The target is a DUF982 domain-containing protein from the Rhizobium/Agrobacterium group: MTTSELKVAVRPLHVEIDGVGRYRQVFSVDDLAALLLGGGWPQSAKADPAFHRALATSLDAMELYIDPETAREAFVRAAHAAGMHVLPDDMAEMRKAG

The starting binder is a nanobody, numbered sequentially along its chain: EVQLLESGGGLVQAGDSLRLSCAASGRTFRSKLMGWFRQAPGKEREFVAAIILIGGFTYYADSVKGRFTISRDNAKNTVYLQMNSLKPEDTAIYYCAAARRLYGLNYYGPENYDYWGQGTQVTVSS

Backbone model:
């Protein structure tokens, strides 16, 4: 058993960060923070307040100061502001467009 | 317990530059946000600048944007405020502050900060 790998779980999602129609799976608030800080997040989107709120809530959620679901919701808003879809969250809206 | 010690204040002329330092000691590993506030005589303490220690994102009051730069040195647990193009209106006691929580990024409110330094005086003569 590896106790050093205890991450704070989040309700899973797939975010369209690897190109159009190309999704990356997320399982933890640690994964959310890593994506926001990583080189794949569009630089122009880092000026948006949604990005900064998602980062702040993810970092607080890693220490359980905030419910992981709150960090997830903020992340979804940041992804949308960056022009990325999130699954399953966007399924209903994508069906309407189709 | 966190202790914050400001240094680098002084008397300068308008247009000069000054660099403030804030050394953090104690159990600072839990702080996620550090910032600078200032208080002029007869005024309320006001937000100047803040930095998220992980990721290094910075935030500034409108009155100092383009003139002041907040930065950090993780190896020394030290945060800096580089103040350029100083004006008499910048005259104040400058306080360093640290917060364990980001509170959805409420960096501008002094009540969101858990730890405070004693302050360092900056005086800008015309």
């Amino acid at each position: 058993m590896t106790t050093s790998e205890l991450k704070v779980a989040v309700r899973p999602l797939h975010v369209e960060i690897d190109g159009v129609g190309r999704y990356r799976q997320v399982f933890s608030v640690d994964d959310l923070a890593a994506l926001l800080l990583g080189g794949g997040w569009p630089q122009s989107a880092k000026a948006d307040p949604a990005f900064h709120r998602a980062l702040a809530t993810s970092l607080d959620a890693m220490e359980l100061y905030i419910d992981p679901e709150t960090a997830r919701e903020a992340f979804v808003r940041a992804a949308h502001a960056a022009g990325m879809h999130v699954l399953p969250d966007d399924m209903a809206e994508m069906r309407k467009a189709g | 317990e966190v202790q914050l010690l400001e240094s680098g204040g002084g008397l300068v002329q308008a247009g000069d530059s000054l660099r403030l330092s804030c050394a953090a000691s104690g159990r600072t590993f839990r702080s996620k946000l550090m910032g600078w506030f200032r208080q002029a005589p007869g005024k309320e303490r006001e937000f100047v600048a803040a930095i998220i220690l992980i990721g290094g994102f910075t935030y500034y009051a409108d009155s100092v944007k383009g003139r002041f730069t907040i930065s950090r040195d993780n190896a020394k647990n030290t945060v800096y405020l580089q103040m350029n193009s100083l004006k008499p209106e910048d005259t104040a006691i400058y306080y360093c502050a640290a917060a364990r929580r980001l509170y959805g990024l409420n960096y501008y409110g002094p009540e969101n900060y858990d730890y405070w330094g004693q302050g360092t005086q900056v005086t800008v003569s015309s």

Every structure here is computed, and each verdict on whether a change strengthens, weakens or preserves binding is a prediction, not a measurement.

What happens when the binder's CDR2 changes from I to T at position 54? The result is a predicted loss. I54 only grazes the target's L37 and L59, while T54 rests against L59 and no longer reaches L37. Threonine is smaller and carries a hydroxyl, so it may be a poorer neighbor for leucines despite the steadier contact. The binder keeps I54.

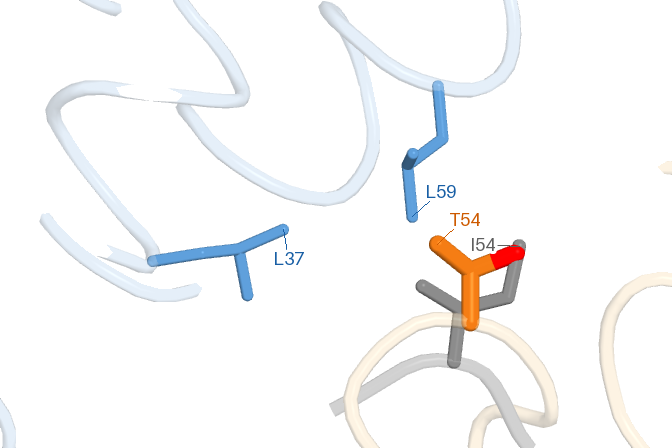
I to T at binder position 54 beside the target's L37 and L59, with the old side chain in gray, the new one in orange and target residues in blue. Throughout, dashed lines are the polar contacts of just the one model drawn; only those that persist from model to model count as bonds in the text.

How does the binder fare with K to P at position 32, in CDR1? It underperforms the starting design in silico by a wide margin. K32 lies against the target's L59 and forms a salt bridge with E63, as suits a side chain with a greasy stem and a charged tip. Proline offers neither the reach nor the charge, and it constrains the backbone as well. Any of these could explain why the mutant has no reliable bound pose, and K32 stays.

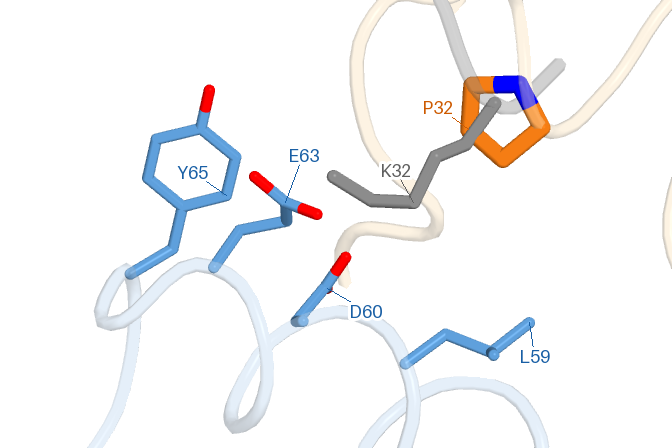
K to P at binder position 32, with the target's L59, D60, E63 and Y65.

Moving to CDR3, what does L to V at position 102 do? It brings a large predicted loss. The binder's L102 nestles against the target's A56 and L59, and its backbone makes a hydrogen bond to D60. With valine, the complex cannot be modelled with confidence. Valine is still hydrophobic, but it is shorter and branches closer to the backbone, so it may fail to fill the same space.

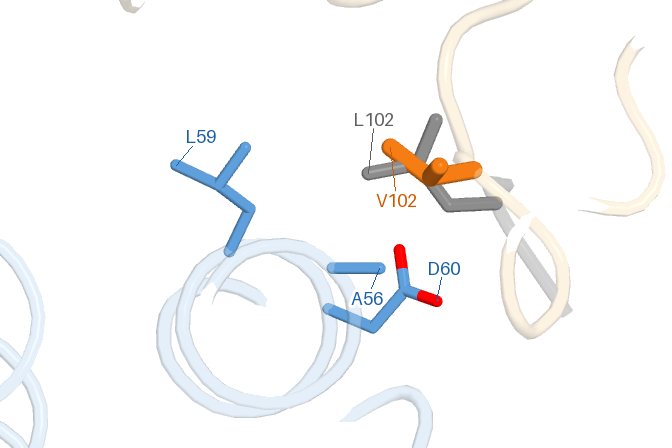
L to V at binder position 102, with the target's A56, L59 and D60.

And if the same residue changes from L to H? This mutant also falls far behind in silico. Histidine would put a flat, polar ring where the binder's L102 meets the nonpolar side chains of the target's A56 and L59. No dependable pose emerges, so a mismatch in shape or polarity is only an inference.

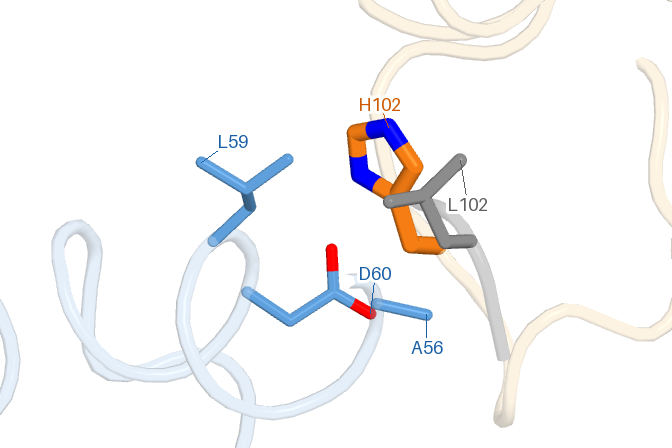
L to H at binder position 102, overlaid on the earlier design's pose, with the target's A56, L59 and D60.

What about L to Y at position 102? Again the predicted loss is large, and the binder's placement becomes uncertain. Tyrosine has plenty of surface to offer the target's A56 and L59, but its rigid ring may not fit there while the binder's backbone stays bonded to D60. Leucine remains in place.

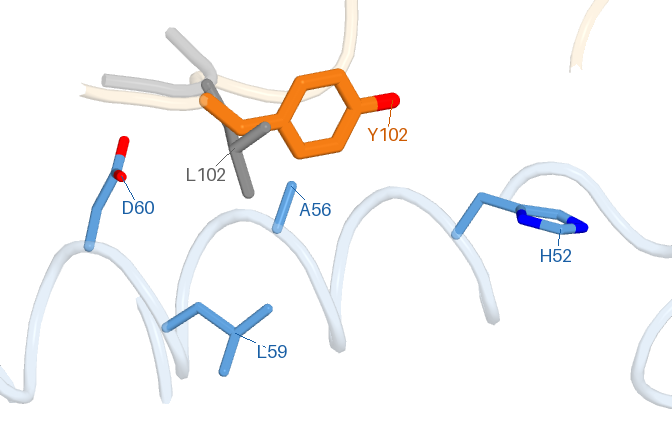
L to Y at binder position 102, overlaid on the earlier design's pose, with the target's H52, A56, L59 and D60.

Further along CDR3, what comes of L to A at position 105? The mutant outperforms the starting design in silico. The binder's L105 touches the target's H52 and A56, whereas A105 touches only H52, so the gain cannot be put down to added contact at this position. Perhaps the small methyl group lets the loop settle more comfortably against the target's helix. With A105, this becomes the best design so far.

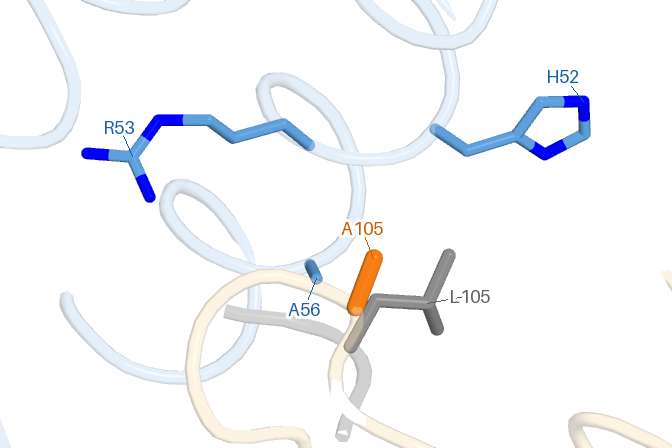
L to A at binder position 105, with the target's H52, R53 and A56.

Suppose Y to A at position 103 is combined with A back to L at position 105: how does that compare? The pair gives a predicted loss. The binder's residue 103 still bonds to the target's D60 through its backbone, which needs no particular side chain, and L105 regains its contact with A56. Elsewhere, the binder's K32 loses a salt bridge to D60 that it makes in the best design so far. Since leucine at 105 has already done worse than alanine, the cost of removing the tyrosine is unclear. Neither change is kept.

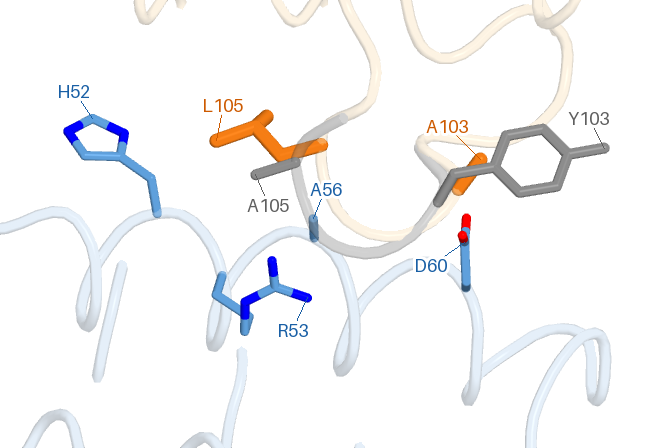
Y to A at binder position 103 and A to L at 105, with the target's H52, R53, A56 and D60.

Does E to S at position 111, also in CDR3, make a difference? Predicted binding is essentially unchanged. Neither the glutamate nor the serine makes lasting contact with the target, so the negative charge seems to matter little to the interface. The binder carries on with E111.

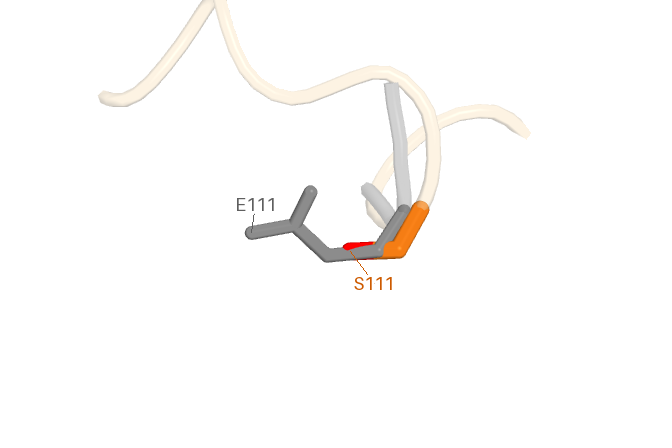
E to S at binder position 111, with no target residue near enough to be drawn.

How does position 105 respond to a change from A to D? A large predicted loss follows. The binder's A105 sits against the target's H52, but the aspartate mutant yields no trustworthy pose. A carboxylate is costly to strip of water, and this spot may be too tight to accommodate one. Both larger residues tried here do worse than alanine, which is retained.

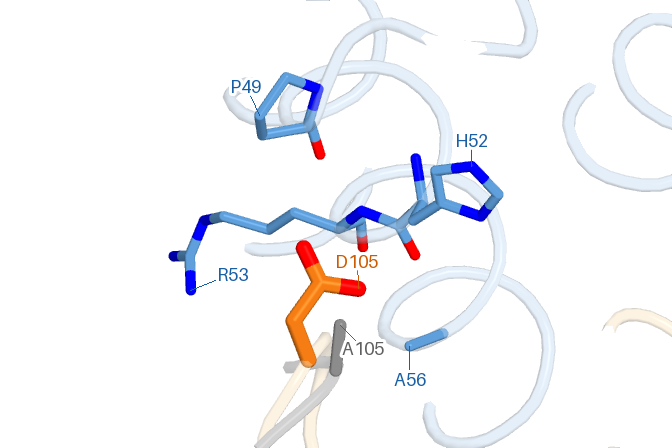
A to D at binder position 105, overlaid on the earlier design's pose, with the target's P49, H52, R53 and A56.

Back at position 102, what is the effect of L to F? The mutant badly underperforms the best design so far in silico. Leucine's contacts with the target's A56, L59 and D60 give way to an unresolved binding mode. Phenylalanine is thoroughly nonpolar, so polarity alone cannot account for the results at this position. With valine and all the rings tried faring poorly, the likelier requirement is leucine's particular size and shape.

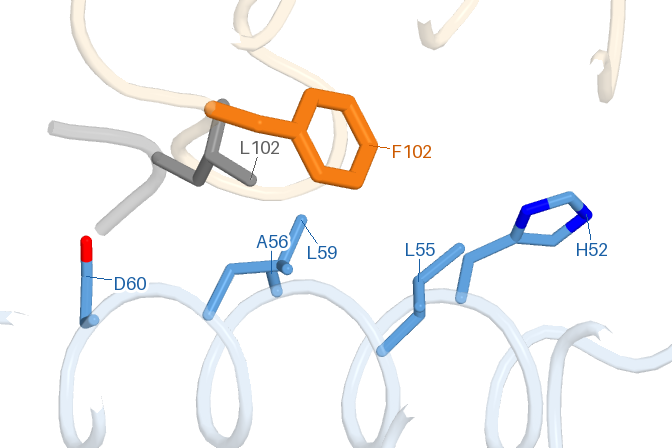
L to F at binder position 102, with the target's H52, L55, A56, L59 and D60.

What does the opposite swap, F to L, do at position 57 in CDR2? It too produces a large predicted loss. In the best design so far, the binder's F57 spreads across the target's K46, F51, H52 and L55. A broad aromatic face suits this mix of rings and aliphatic carbon, and leucine probably cannot cover it as well. The mutant is not docked with any certainty, and F57 stays.

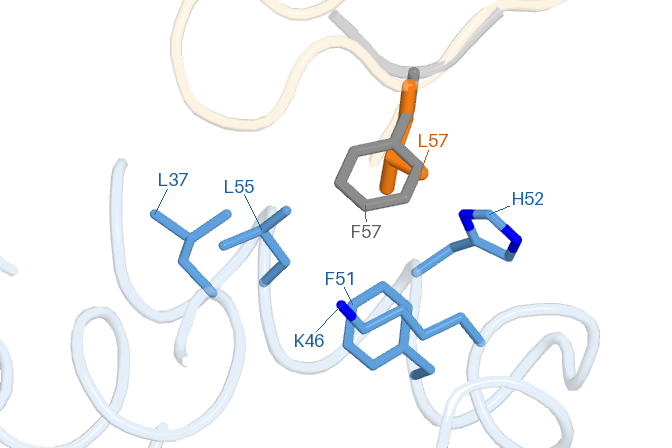
F to L at binder position 57, with the target's L37, K46, F51, H52 and L55.

Nearby in CDR2, how does Y to F at position 59 turn out? This mutant underperforms in silico. The binder's Y59 both leans on the target's H52 and hydrogen-bonds to it. Phenylalanine preserves the ring contact but lacks the hydroxyl, and the bond disappears, as does the salt bridge between the binder's K32 and the target's D60. The hydroxyl appears to help position the binder, so tyrosine is kept.

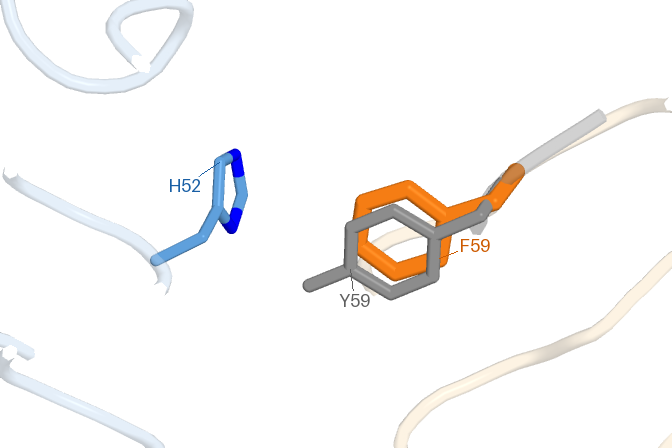
Y to F at binder position 59, with the target's H52.

What happens with S to I at position 31 in CDR1, together with G to A at position 55 in CDR2? The combination earns a predicted gain. The binder's residue 31 has no persistent target contact in either form, and its residue 55 just brushes the target's L37 both before and after. The contacts therefore do not explain the result. Alanine might steady the loop by limiting backbone freedom, but neither change is tested alone, so neither can take the credit. Both I31 and A55 enter the best design so far.

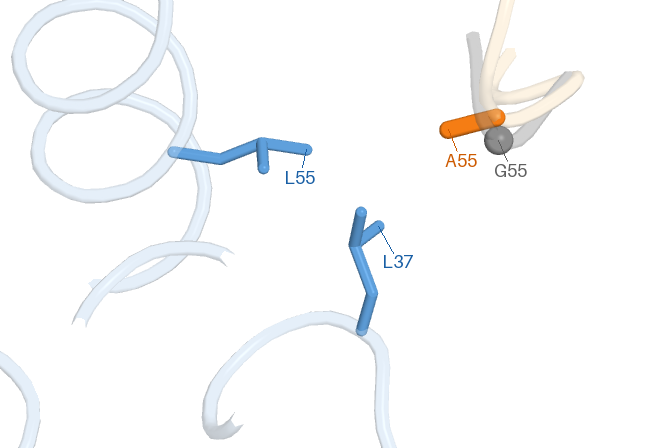
G to A at binder position 55, with the target's L37 and L55.

On this new background, what does E to S at position 111 do? Once more, the mutant is about level in silico. Neither side chain engages the target steadily, which supports the view that this position lies outside the working interface. E111 remains.

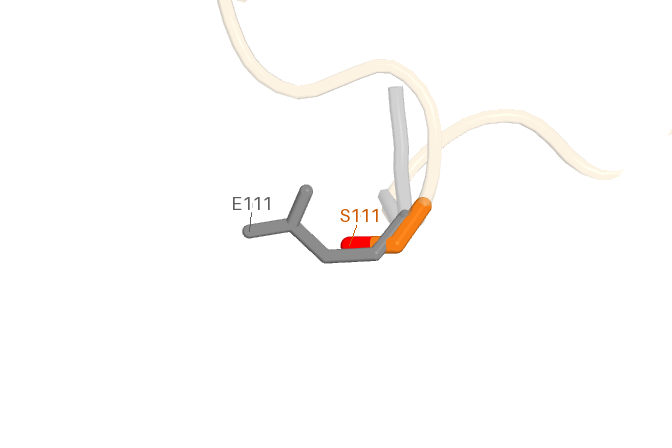
E to S at binder position 111, where no target residue lies within drawing range.

How does the binder respond to Y to I at position 59 along with Y to F at position 103? It suffers a large predicted loss. The binder's I59 gives up both the hydrogen bond and the packing against the target's H52, while F103 keeps the backbone bond to D60. The binder's I54 now settles on the target's L59, but its K32 loses the salt bridge to D60. Losing the hold on H52 is a plausible cause, given the earlier result with phenylalanine at 59, although the change at 103 may contribute. Both tyrosines stay.

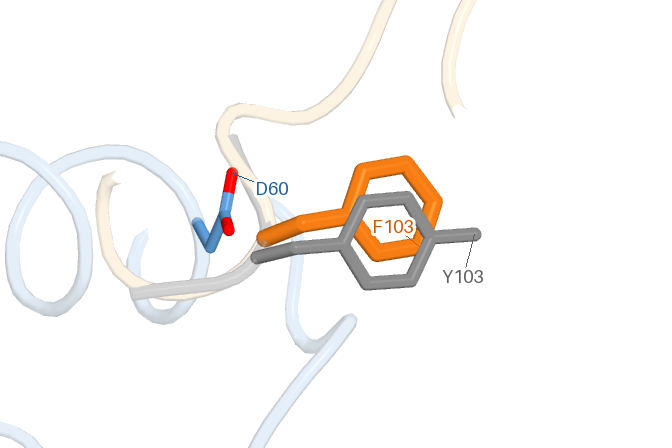
Y to F at binder position 103, with the target's D60.

What of I to L at position 52, in CDR2? The mutant outperforms the best design so far in silico. The binder's I52 scarcely reaches the target's L55 and L59, whereas L52 packs against both. Leucine has the same atoms as isoleucine but branches further from the backbone, which apparently puts its bulk where those target leucines can meet it. The binder's F57 loses contact with the target's K46, evidently an affordable trade, and L52 is carried forward.

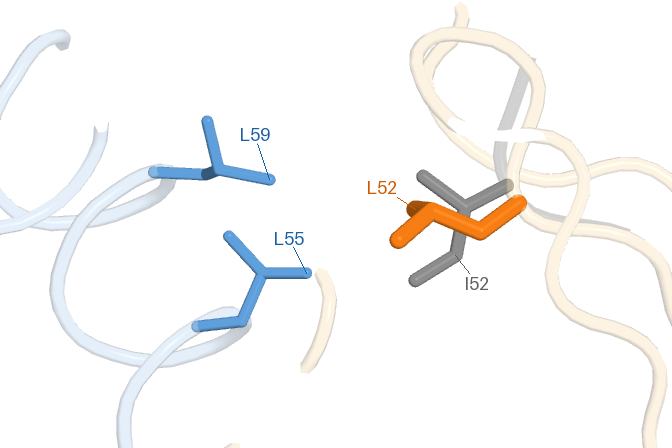
I to L at binder position 52, with the target's L55 and L59.

Does R to I at position 100, in CDR3, shift the balance? There is no appreciable predicted change. Both side chains make only glancing contact with the target's D60 and Y65, so the arginine's charge seems to contribute little despite the nearby aspartate. The binder's K32 stops packing against the target's L59, with no evident net cost. R100 is retained.

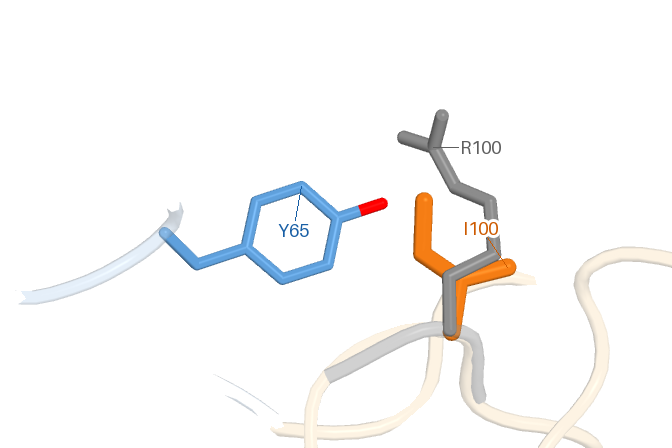
R to I at binder position 100, with the target's Y65.

The best design overall carries S to I at position 31, I to L at 52, G to A at 55 and L to A at 105. It has a confidently modelled interface and a large predicted gain over the starting nanobody. Its sequence is: EVQLLESGGGLVQAGDSLRLSCAASGRTFRIKLMGWFRQAPGKEREFVAAILLIAGFTYYADSVKGRFTISRDNAKNTVYLQMNSLKPEDTAIYYCAAARRLYGANYYGPENYDYWGQGTQVTVSS

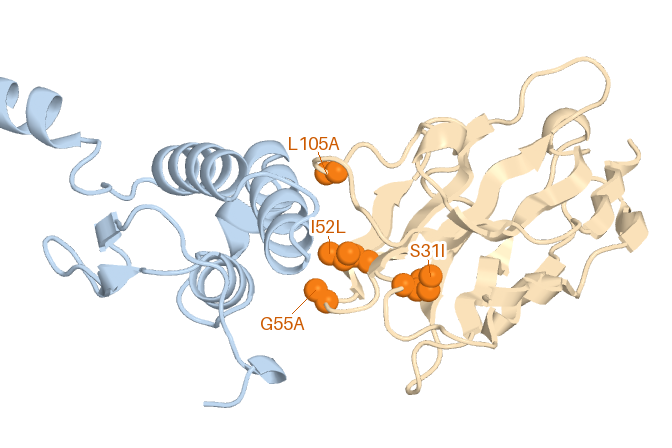
The whole final complex, with the target in pale blue, the binder in pale orange and the side chains that differ from the start as orange spheres.

For this target, the predictions favor a binder that fits closely against the helical surface from F51 to E63. On the nonpolar part, they favor an aromatic F57 over the target's F51, H52 and L55, with L52 against the target's L55 and L59 and I54 also against its L59. The binder's position 102 calls for leucine, resting on the target's A56 and L59. Beside the target's H52, the binder does best with a small alanine at 105 and a hydrogen-bonding tyrosine at 59.

At the acidic end, the predictions favor the binder's long, positive K32 paired with the target's E63, and backbone hydrogen bonds from binder positions 102 and 103 to D60. The binder's R101 lies against the target's Y65, though it is never varied. I31 and A55 are supported only as a pair, while positions 100 and 111 tolerate the swaps tried. The changes to avoid in the binder are proline at 32, threonine at 54, trading the ring at 57 for leucine, losing the hydroxyl at 59, valine or a ring at 102, and bulk or negative charge at 105.